# Antibody Fv variants against an Activator of Hsp90 ATPase homolog 1-like protein

The target is the Activator of Hsp90 ATPase homolog 1-like protein from Actinomycetes.

Target sequence: MRSTSARAEIEVAVDPLHAFTAFTAEIDQWWVPGPINYFRADVATGMEIEPGLGGRVLEHRDPHPALVIAEVIDWQPGRLLKLRGIVDDTETEIRFDPTVAGTRIRVHQYLLPGGTEAFLFWPNVLGWLIPYVEPSPSKGK

Starting Fv, numbered sequentially along each chain: VH: QVQLVQSGAEVKKPGASVKVSCKAFGYTSDDSFLHWVRQAPGQGLEWVGWILIDTGYPNYAQKFQGRVTMTRDTSISTAYMELSRLRSDDTAVYYCARIPFDAIYMDIWGQGTMVTVSS VL: DIQMTQSPSSVSASVGDRVTIACRASESLDQGLNWYQQRPGKAPQLLIYAADNLQSGVPSRFSGSGSGTDFTLTINSLQPEDFATYYCQQNVSYPLTFGGGTKLEIK

Predicted structure:
Amino acid sequence: MRSTSARAEIEVAVDPLHAFTAFTAEIDQWWVPGPINYFRADVATGMEIEPGLGGRVLEHRDPHPALVIAEVIDWQPGRLLKLRGIVDDTETEIRFDPTVAGTRIRVHQYLLPGGTEAFLFWPNVLGWLIPYVEPSPSKGK
Amino acid sequence: QVQLVQSGAEVKKPGASVKVSCKAFGYTSDDSFLHWVRQAPGQGLEWVGWILIDTGYPNYAQKFQGRVTMTRDTSISTAYMELSRLRSDDTAVYYCARIPFDAIYMDIWGQGTMVTVSS
Amino acid sequence: DIQMTQSPSSVSASVGDRVTIACRASESLDQGLNWYQQRPGKAPQLLIYAADNLQSGVPSRFSGSGSGTDFTLTINSLQPEDFATYYCQQNVSYPLTFGGGTKLEIK
Repeated sequence: MRSTSARAEIEVAVDPLHAFTAFTAEIDQWWVPGPINYFRADVATGMEIEPGLGGRVLEHRDPHPALVIAEVIDWQPGRLLKLRGIVDDTETEIRFDPTVAGTRIRVHQYLLPGGTEAFLFWPNVLGWLIPYVEPSPSKGK
Repeated sequence: QVQLVQSGAEVKKPGASVKVSCKAFGYTSDDSFLHWVRQAPGQGLEWVGWILIDTGYPNYAQKFQGRVTMTRDTSISTAYMELSRLRSDDTAVYYCARIPFDAIYMDIWGQGTMVTVSS
Repeated sequence: DIQMTQSPSSVSASVGDRVTIACRASESLDQGLNWYQQRPGKAPQLLIYAADNLQSGVPSRFSGSGSGTDFTLTINSLQPEDFATYYCQQNVSYPLTFGGGTKLEIK
């Protein structure tokens, strides 16, 4: 059976707007280069999300033109980011829900018609975000 | 090919601490998570936490918070798990397991380290 | 925390039998479930990742199925080396959690 959806979640000890900003504006600072999280990992040099509805998600390949991998289809700072995959046929929802200790970040990606497989490594990717937003090792998580 | 080799068995008294080592042989990515999982005799598996080798940043299961410390020394390809204020119910085999950054599963396991806590 | 419930806790079977082992999660995992085999005295080994993907080197008599909250490991035509304990494990949410295990014994 081929995967038609994927999900993962973490909780981080920062408020939802901080978490949203880290996930979007600061994505390049924690999005670890490698084959699991780049479409062209052999040439990728960075990651960018242009803010706002209709923004582009870019996989940089300097000095070559960036690969446009998704379009922002919902942009609610501190609450929700939704992406329409251009390179793959996916839709990805990232929710930022407040908790007593900070923010729960939940990713849910599913296939659109014509898609082949949802990204299976969201747990790994979200694991990298934790040290970025919480630079001091946490004893309470 | 990657191999994880753990330190030898330990016998400790309640209240003591134990530090288990896990040395990697072969090439691995420094941006891998190294997990620690324990298994009490005759029981199932329990996740203790992970350390991100690149940064040394640990993530502990709440149950062990305050008693466990995970560290690494990248110059000798070795990670450590130290568990303090030991109790008899900490008696278990402790495993390290490395998950390469291109996988979501525990791919390579150490042979395990038996820690016995008895009075 | 996501609770993982395995059933049965043990099963007796003969070489050549077909065995199924169930795993239920307290929350949806989509496909975020792994299966491990642990032979006596050995470390666990990954069999299946993301619910239904066989790890390299795992015999085709093993298969995984399910998504969401209900998952199954199936072993067709048991071999002597398959008598072991099997664990499911979710990697969707921290803390990572395992099922209680299913011990497969020779009848």

All structures and outcomes here are computed predictions, untested by experiment.

## 1. Heavy-chain Y57R+F101I

Y57 in CDR-H2 lies against target I130, P131, E134 and P137 and hydrogen-bonds to E134. F101 in CDR-H3 meets target G34, P35 and W128. Under this variant, interaction is predicted to be strongly disfavoured. No reliable pose emerges. Losing aromatic packing is a plausible cause, though either mutation could be responsible.

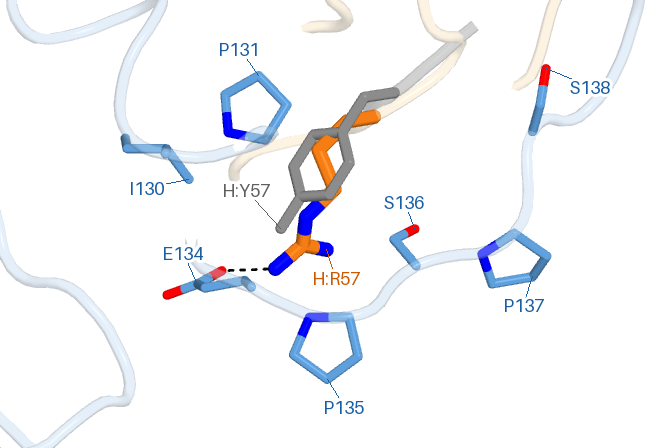
Heavy-chain Y57R, with the old side chain gray, the new one orange, and target I130, P131 and E134 to S138 blue. Each close-up shows one of several predicted models, with close polar atoms joined by dashes; the text goes by what most predictions agree on, which may be fewer bonds.

## 2. Heavy-chain L52M + light-chain S93F

L52 in CDR-H2 touches target W128, and S93 in CDR-L3 hydrogen-bonds to target E9. Given both mutations, the binder will likely bind about as before, and neither is kept. M52 additionally reaches target P131, while F93 touches E9 without the hydrogen bond. Gain and loss may cancel.

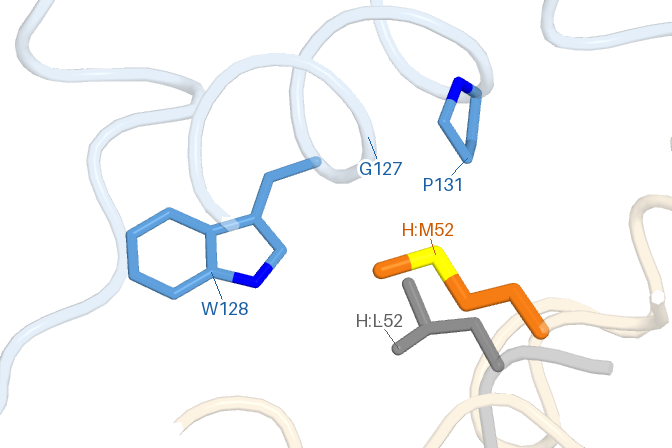
Heavy-chain L52M beside target G127, W128 and P131.

## 3. Heavy-chain N59S

N59 in CDR-H2 only grazes target I130. Per the model, N59S probably lowers affinity. The shorter serine makes no lasting target contact, so even this marginal position may help support the interface.

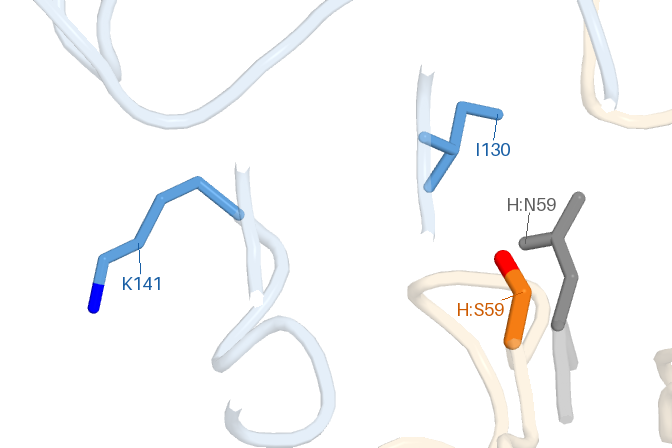
Heavy-chain N59S with target I130 and K141.

## 4. Light-chain V92L

V92 in CDR-L3 rests on target R7 and shares a backbone hydrogen bond with target E9. The variant shows reduced predicted binding. Leucine keeps both interactions, so contacts do not explain the drop. Beta-branched valine may better suit a backbone paired with a target strand.

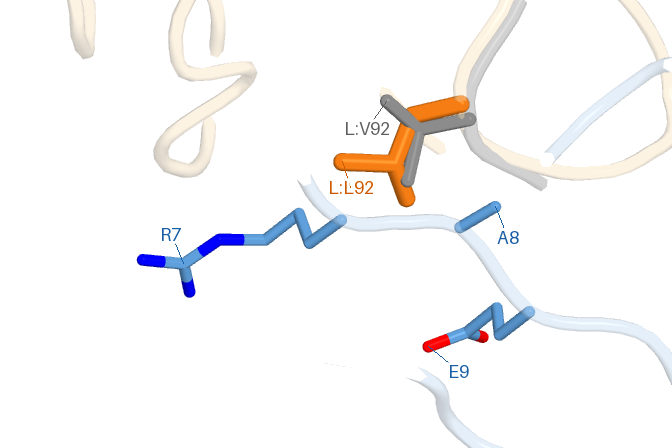
Light-chain V92L beside target R7, A8 and E9.

## 5. Heavy-chain P58H

P58 in CDR-H2 sits against target P137. When P58H enters the best design so far, predicted binding declines sharply. The model cannot place the binder reliably. Proline's rigid ring may shape this stretch, including neighbouring Y57, in a way histidine cannot.

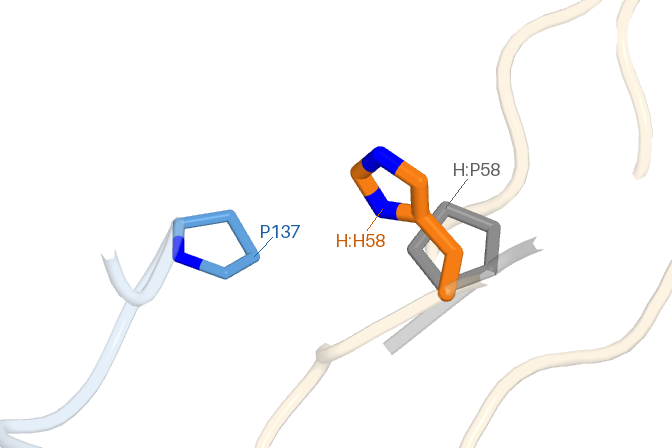
Heavy-chain P58H with target P137.

## 6. Heavy-chain Y57K+A103M

Y57 covers target I130, P131, E134 and P137, while the backbone of A103 in CDR-H3 hydrogen-bonds to target N124. Under this variant, interaction is expected to be heavily disfavoured. The pose is uncertain. Flexible lysine may replace the ring poorly, or methionine may crowd CDR-H3.

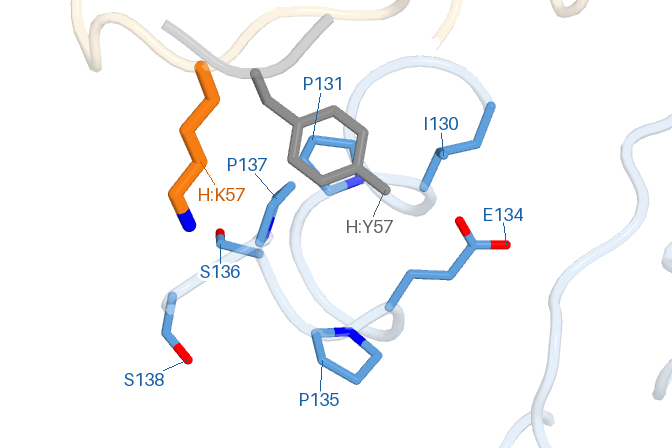
Heavy-chain Y57K with target I130, P131 and E134 to S138.

## 7. Heavy-chain I104V

I104 in CDR-H3 contacts target L120 and F121. If given I104V, the binder is predicted to bind better, and the mutation is carried forward. V104 keeps only F121, and heavy-chain D102 loosens from target I36. These losses do not explain the gain, though a smaller hydrophobic residue may let the loop settle more comfortably.

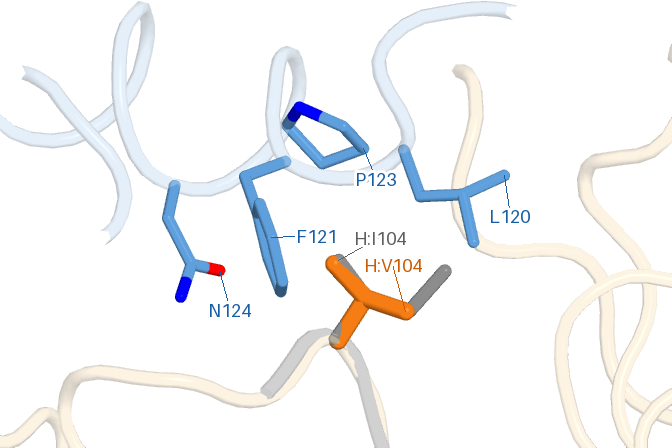
Heavy-chain I104V among target L120, F121, P123 and N124.

## 8. Heavy-chain T55I+I99L

T55 in CDR-H2 has no stable target contact, and I99 in CDR-H3 brushes target N124. Per the model, the pair probably boosts affinity, and both are kept. I55 now meets target P131, while L99 remains marginal. Added hydrophobic contact is a plausible reason, but neither mutation is tested alone.

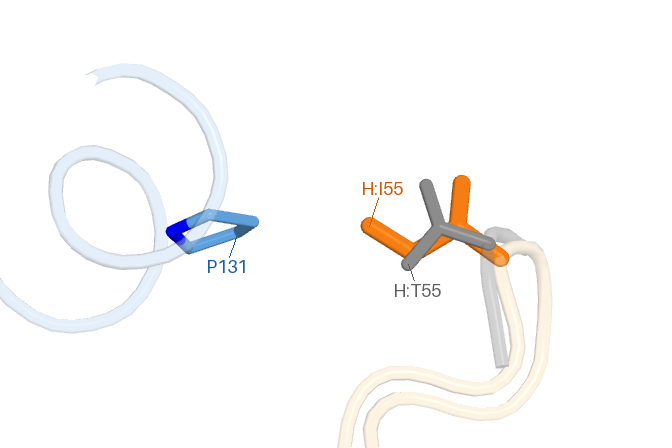
Heavy-chain T55I beside target P131.

## 9. Heavy-chain A103S + light-chain S93Q

A103 hydrogen-bonds through its backbone to target N124, and S93 bonds to target E9. This variant shows reduced binding in the model. Q93 preserves its bond and heavy-chain Q65 gains target K139, but S103 only skims target F121 and N124. The lost backbone bond may be the main cost.

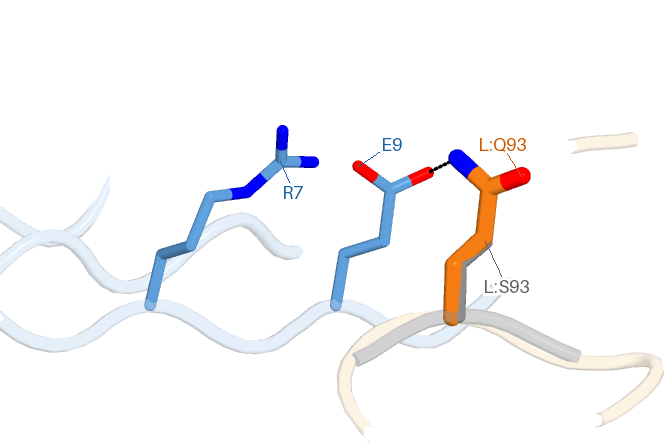
Light-chain S93Q with target R7 and E9.

## 10. Heavy-chain P100L

P100 in CDR-H3 lightly touches target N124. When P100L is introduced into the best design so far, computed binding declines. L100 grazes target F121 and N124, and surrounding contacts shift. Heavy-chain Y105 replaces V104 against F121, and heavy-chain A103 loses its bond to N124. Proline probably helps hold the loop's shape.

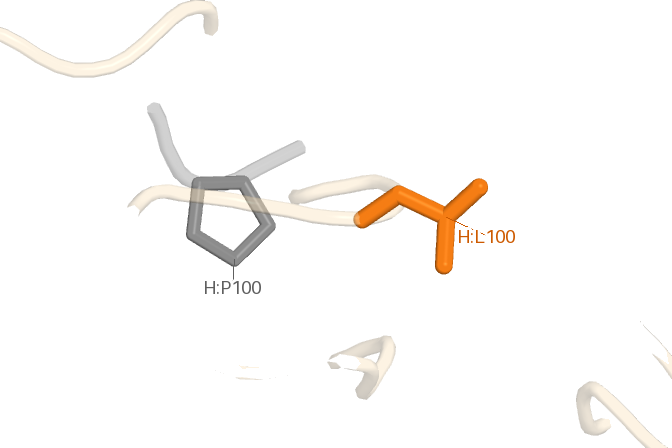
Heavy-chain P100L, with the old binder overlaid on the new pose and no target residue near enough to draw.

## 11. Heavy-chain Y57V+D102W

Y57 spans target I130, P131, E134, P135 and P137, while D102 in CDR-H3 skims target I36, F121 and N124. Under this variant, modelled interaction is disfavoured. V57 retains only P131 and loses the hydrogen bond to E134's backbone, and W102 stays peripheral. Valine seems too short to cover this patch.

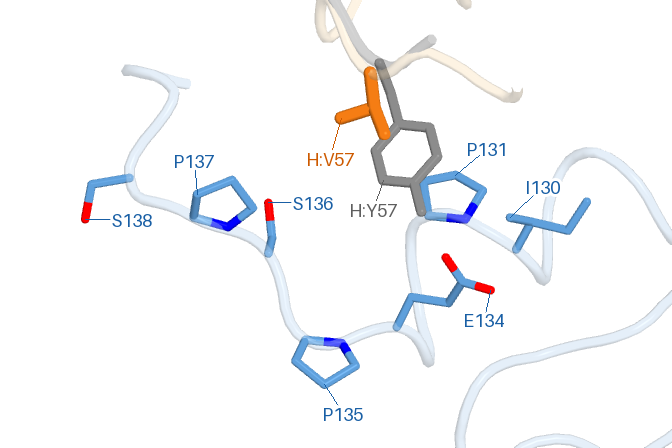
Heavy-chain Y57V with target I130, P131 and E134 to S138.

## 12. Heavy-chain F33L

F33 in CDR-H1 lies on target G127 and W128. Given F33L, the binder is expected to bind far worse. No dependable pose results. A flat ring may fit the helix surface left open by glycine better than branched leucine does.

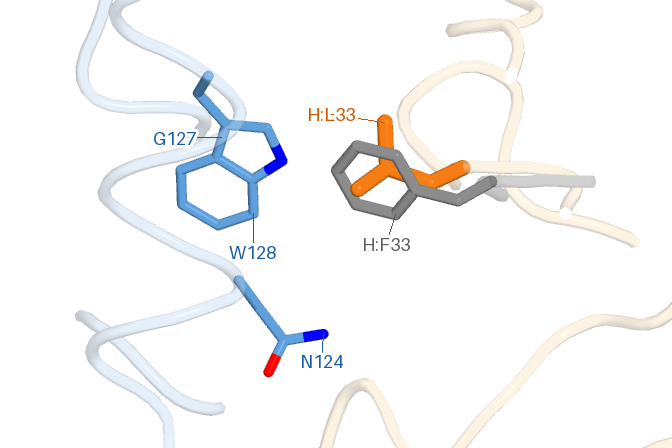
Heavy-chain F33L beside target N124, G127 and W128.

## 13. Heavy-chain D54E + light-chain L29Y

D54 in CDR-H2 makes no persistent target contact, and L29 in CDR-L1 grazes target R7. Per the model, the pair probably raises affinity, and both are carried forward. E54 just reaches target W128, and Y29 still only grazes R7. Elsewhere, heavy-chain F33, I55 and Q65 gain target N124, W128 and K139 respectively, while light-chain D30 loses target A6. The benefit may be indirect and cannot be assigned to either mutation.

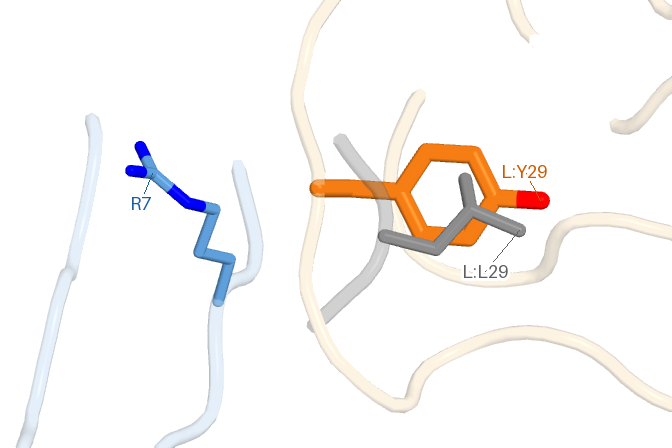
Light-chain L29Y beside target R7.

## 14. Heavy-chain F101I + light-chain D52K

F101 now nestles among target V32, I36, N37, N124, V125 and W128, and D52 in CDR-L2 touches target M1. The variant shows greatly reduced predicted binding. I101 keeps the backbone bond to N124 but packs only against W128, while K52 bonds to M1's backbone. Underfilling the largely hydrophobic pocket is the likelier cause, although the charge reversal may contribute.

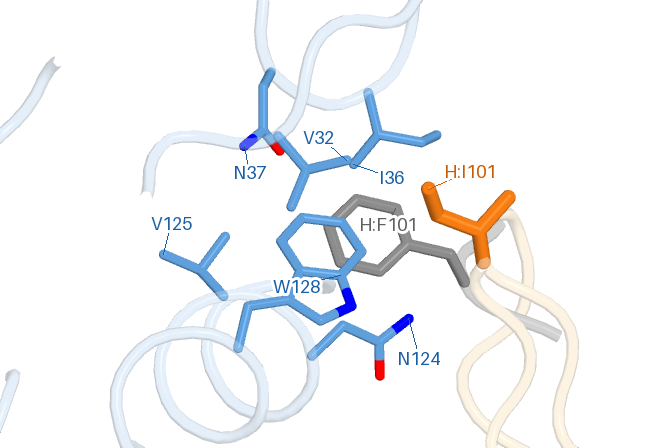
Heavy-chain F101I among target V32, I36, N37, N124, V125 and W128.

## 15. Heavy-chain W50P+Y57V

W50 in CDR-H2 contacts target G127 and I130, adjoining the patch under Y57. When both mutations enter the best design so far, predicted binding falls steeply. The binder's placement is unresolved. Two aromatic surfaces disappear, and proline may also distort the backbone.

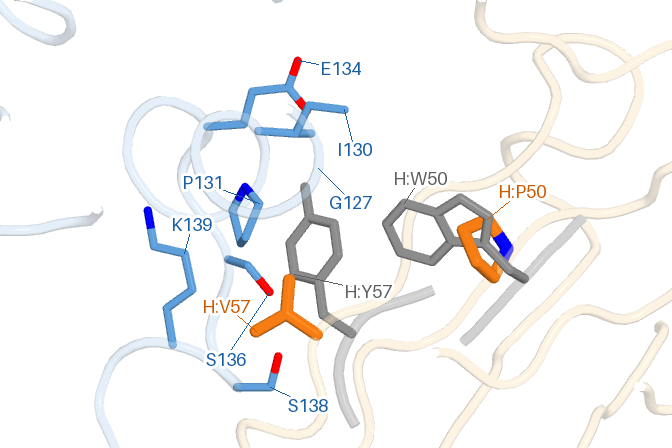
Heavy-chain W50P+Y57V with target residues including G127, I130, P131 and E134.

## 16. Heavy-chain Y57N + light-chain D52Y

Y57 bridges the target helix at I130 and P131 and the following loop, while D52 touches target M1. Under this variant, interaction is predicted to be strongly disfavoured. There is no trustworthy pose to inspect. Small, polar asparagine probably cannot reproduce tyrosine's packing, though D52Y may share the cost.

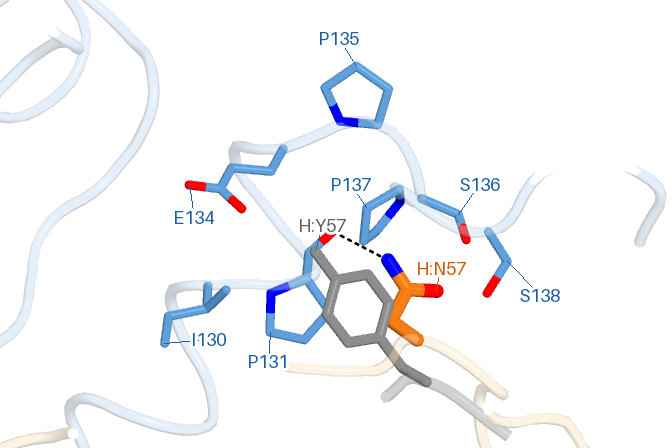
Heavy-chain Y57N with target I130, P131 and E134 to S138.

## 17. Heavy-chain F33R+F101Q

F33 and F101 both press against target N124 and W128. Given these mutations, the binder is predicted to bind much worse. R33 retains only target G127, and Q101 only its backbone bond to N124. Heavy-chain I55, Q65 and D102 also lose contacts. Polar side chains appear ill suited to the surface around W128.

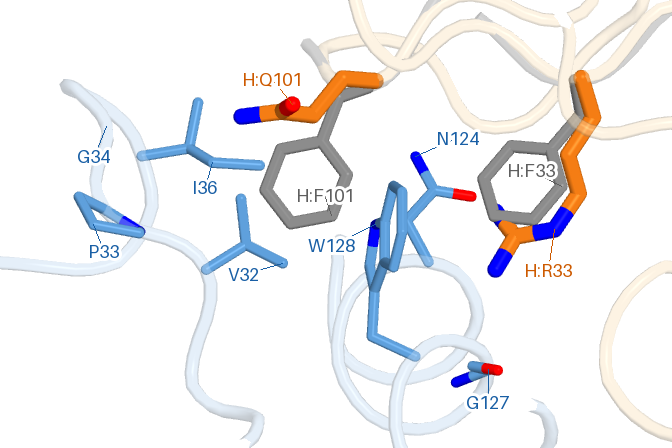
Heavy-chain F33R+F101Q with target residues including V32, I36, N124, G127 and W128.

## The best design and what the predictions favour

The overall best carries heavy-chain D54E+T55I+I99L+I104V and light-chain L29Y. It is predicted to bind far better than the start, with a confidently modelled interface.

Final sequence: VH: QVQLVQSGAEVKKPGASVKVSCKAFGYTSDDSFLHWVRQAPGQGLEWVGWILIEIGYPNYAQKFQGRVTMTRDTSISTAYMELSRLRSDDTAVYYCARLPFDAVYMDIWGQGTMVTVSS VL: DIQMTQSPSSVSASVGDRVTIACRASESYDQGLNWYQQRPGKAPQLLIYAADNLQSGVPSRFSGSGSGTDFTLTINSLQPEDFATYYCQQNVSYPLTFGGGTKLEIK

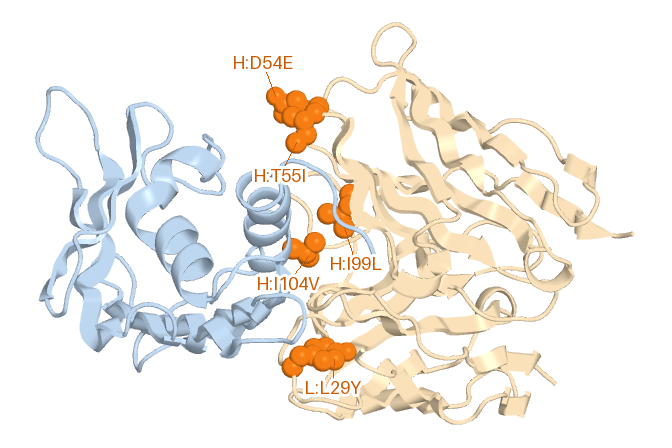
The final complex, with the target pale blue, the binder pale orange and side chains differing from the start as orange spheres.

The predictions favour aromatic side chains along the target helix from N124 to P131. Heavy-chain F33 and W50 cover target G127, F101 fills the pocket between target I36 and W128, and Y57 extends onto the next loop, bonding to target E134's backbone. Aliphatic residues suit the edges, with heavy-chain I55 on target W128 and P131, and V104 on target L120 and F121.

The light chain holds the target's N-terminal strand through largely polar contacts. Its acidic D30 forms a salt bridge with target R7, while S93 and the backbone of V92 hydrogen-bond to target E9. Valine is preferred over leucine at light-chain 92, and asparagine over serine at heavy-chain 59.

The predictions argue against replacing heavy-chain P58 or P100, or disturbing the backbone bond from heavy-chain A103 to target N124. Above all, they disfavour trading the central aromatics for aliphatic, polar or charged residues, although only F33 is tested on its own.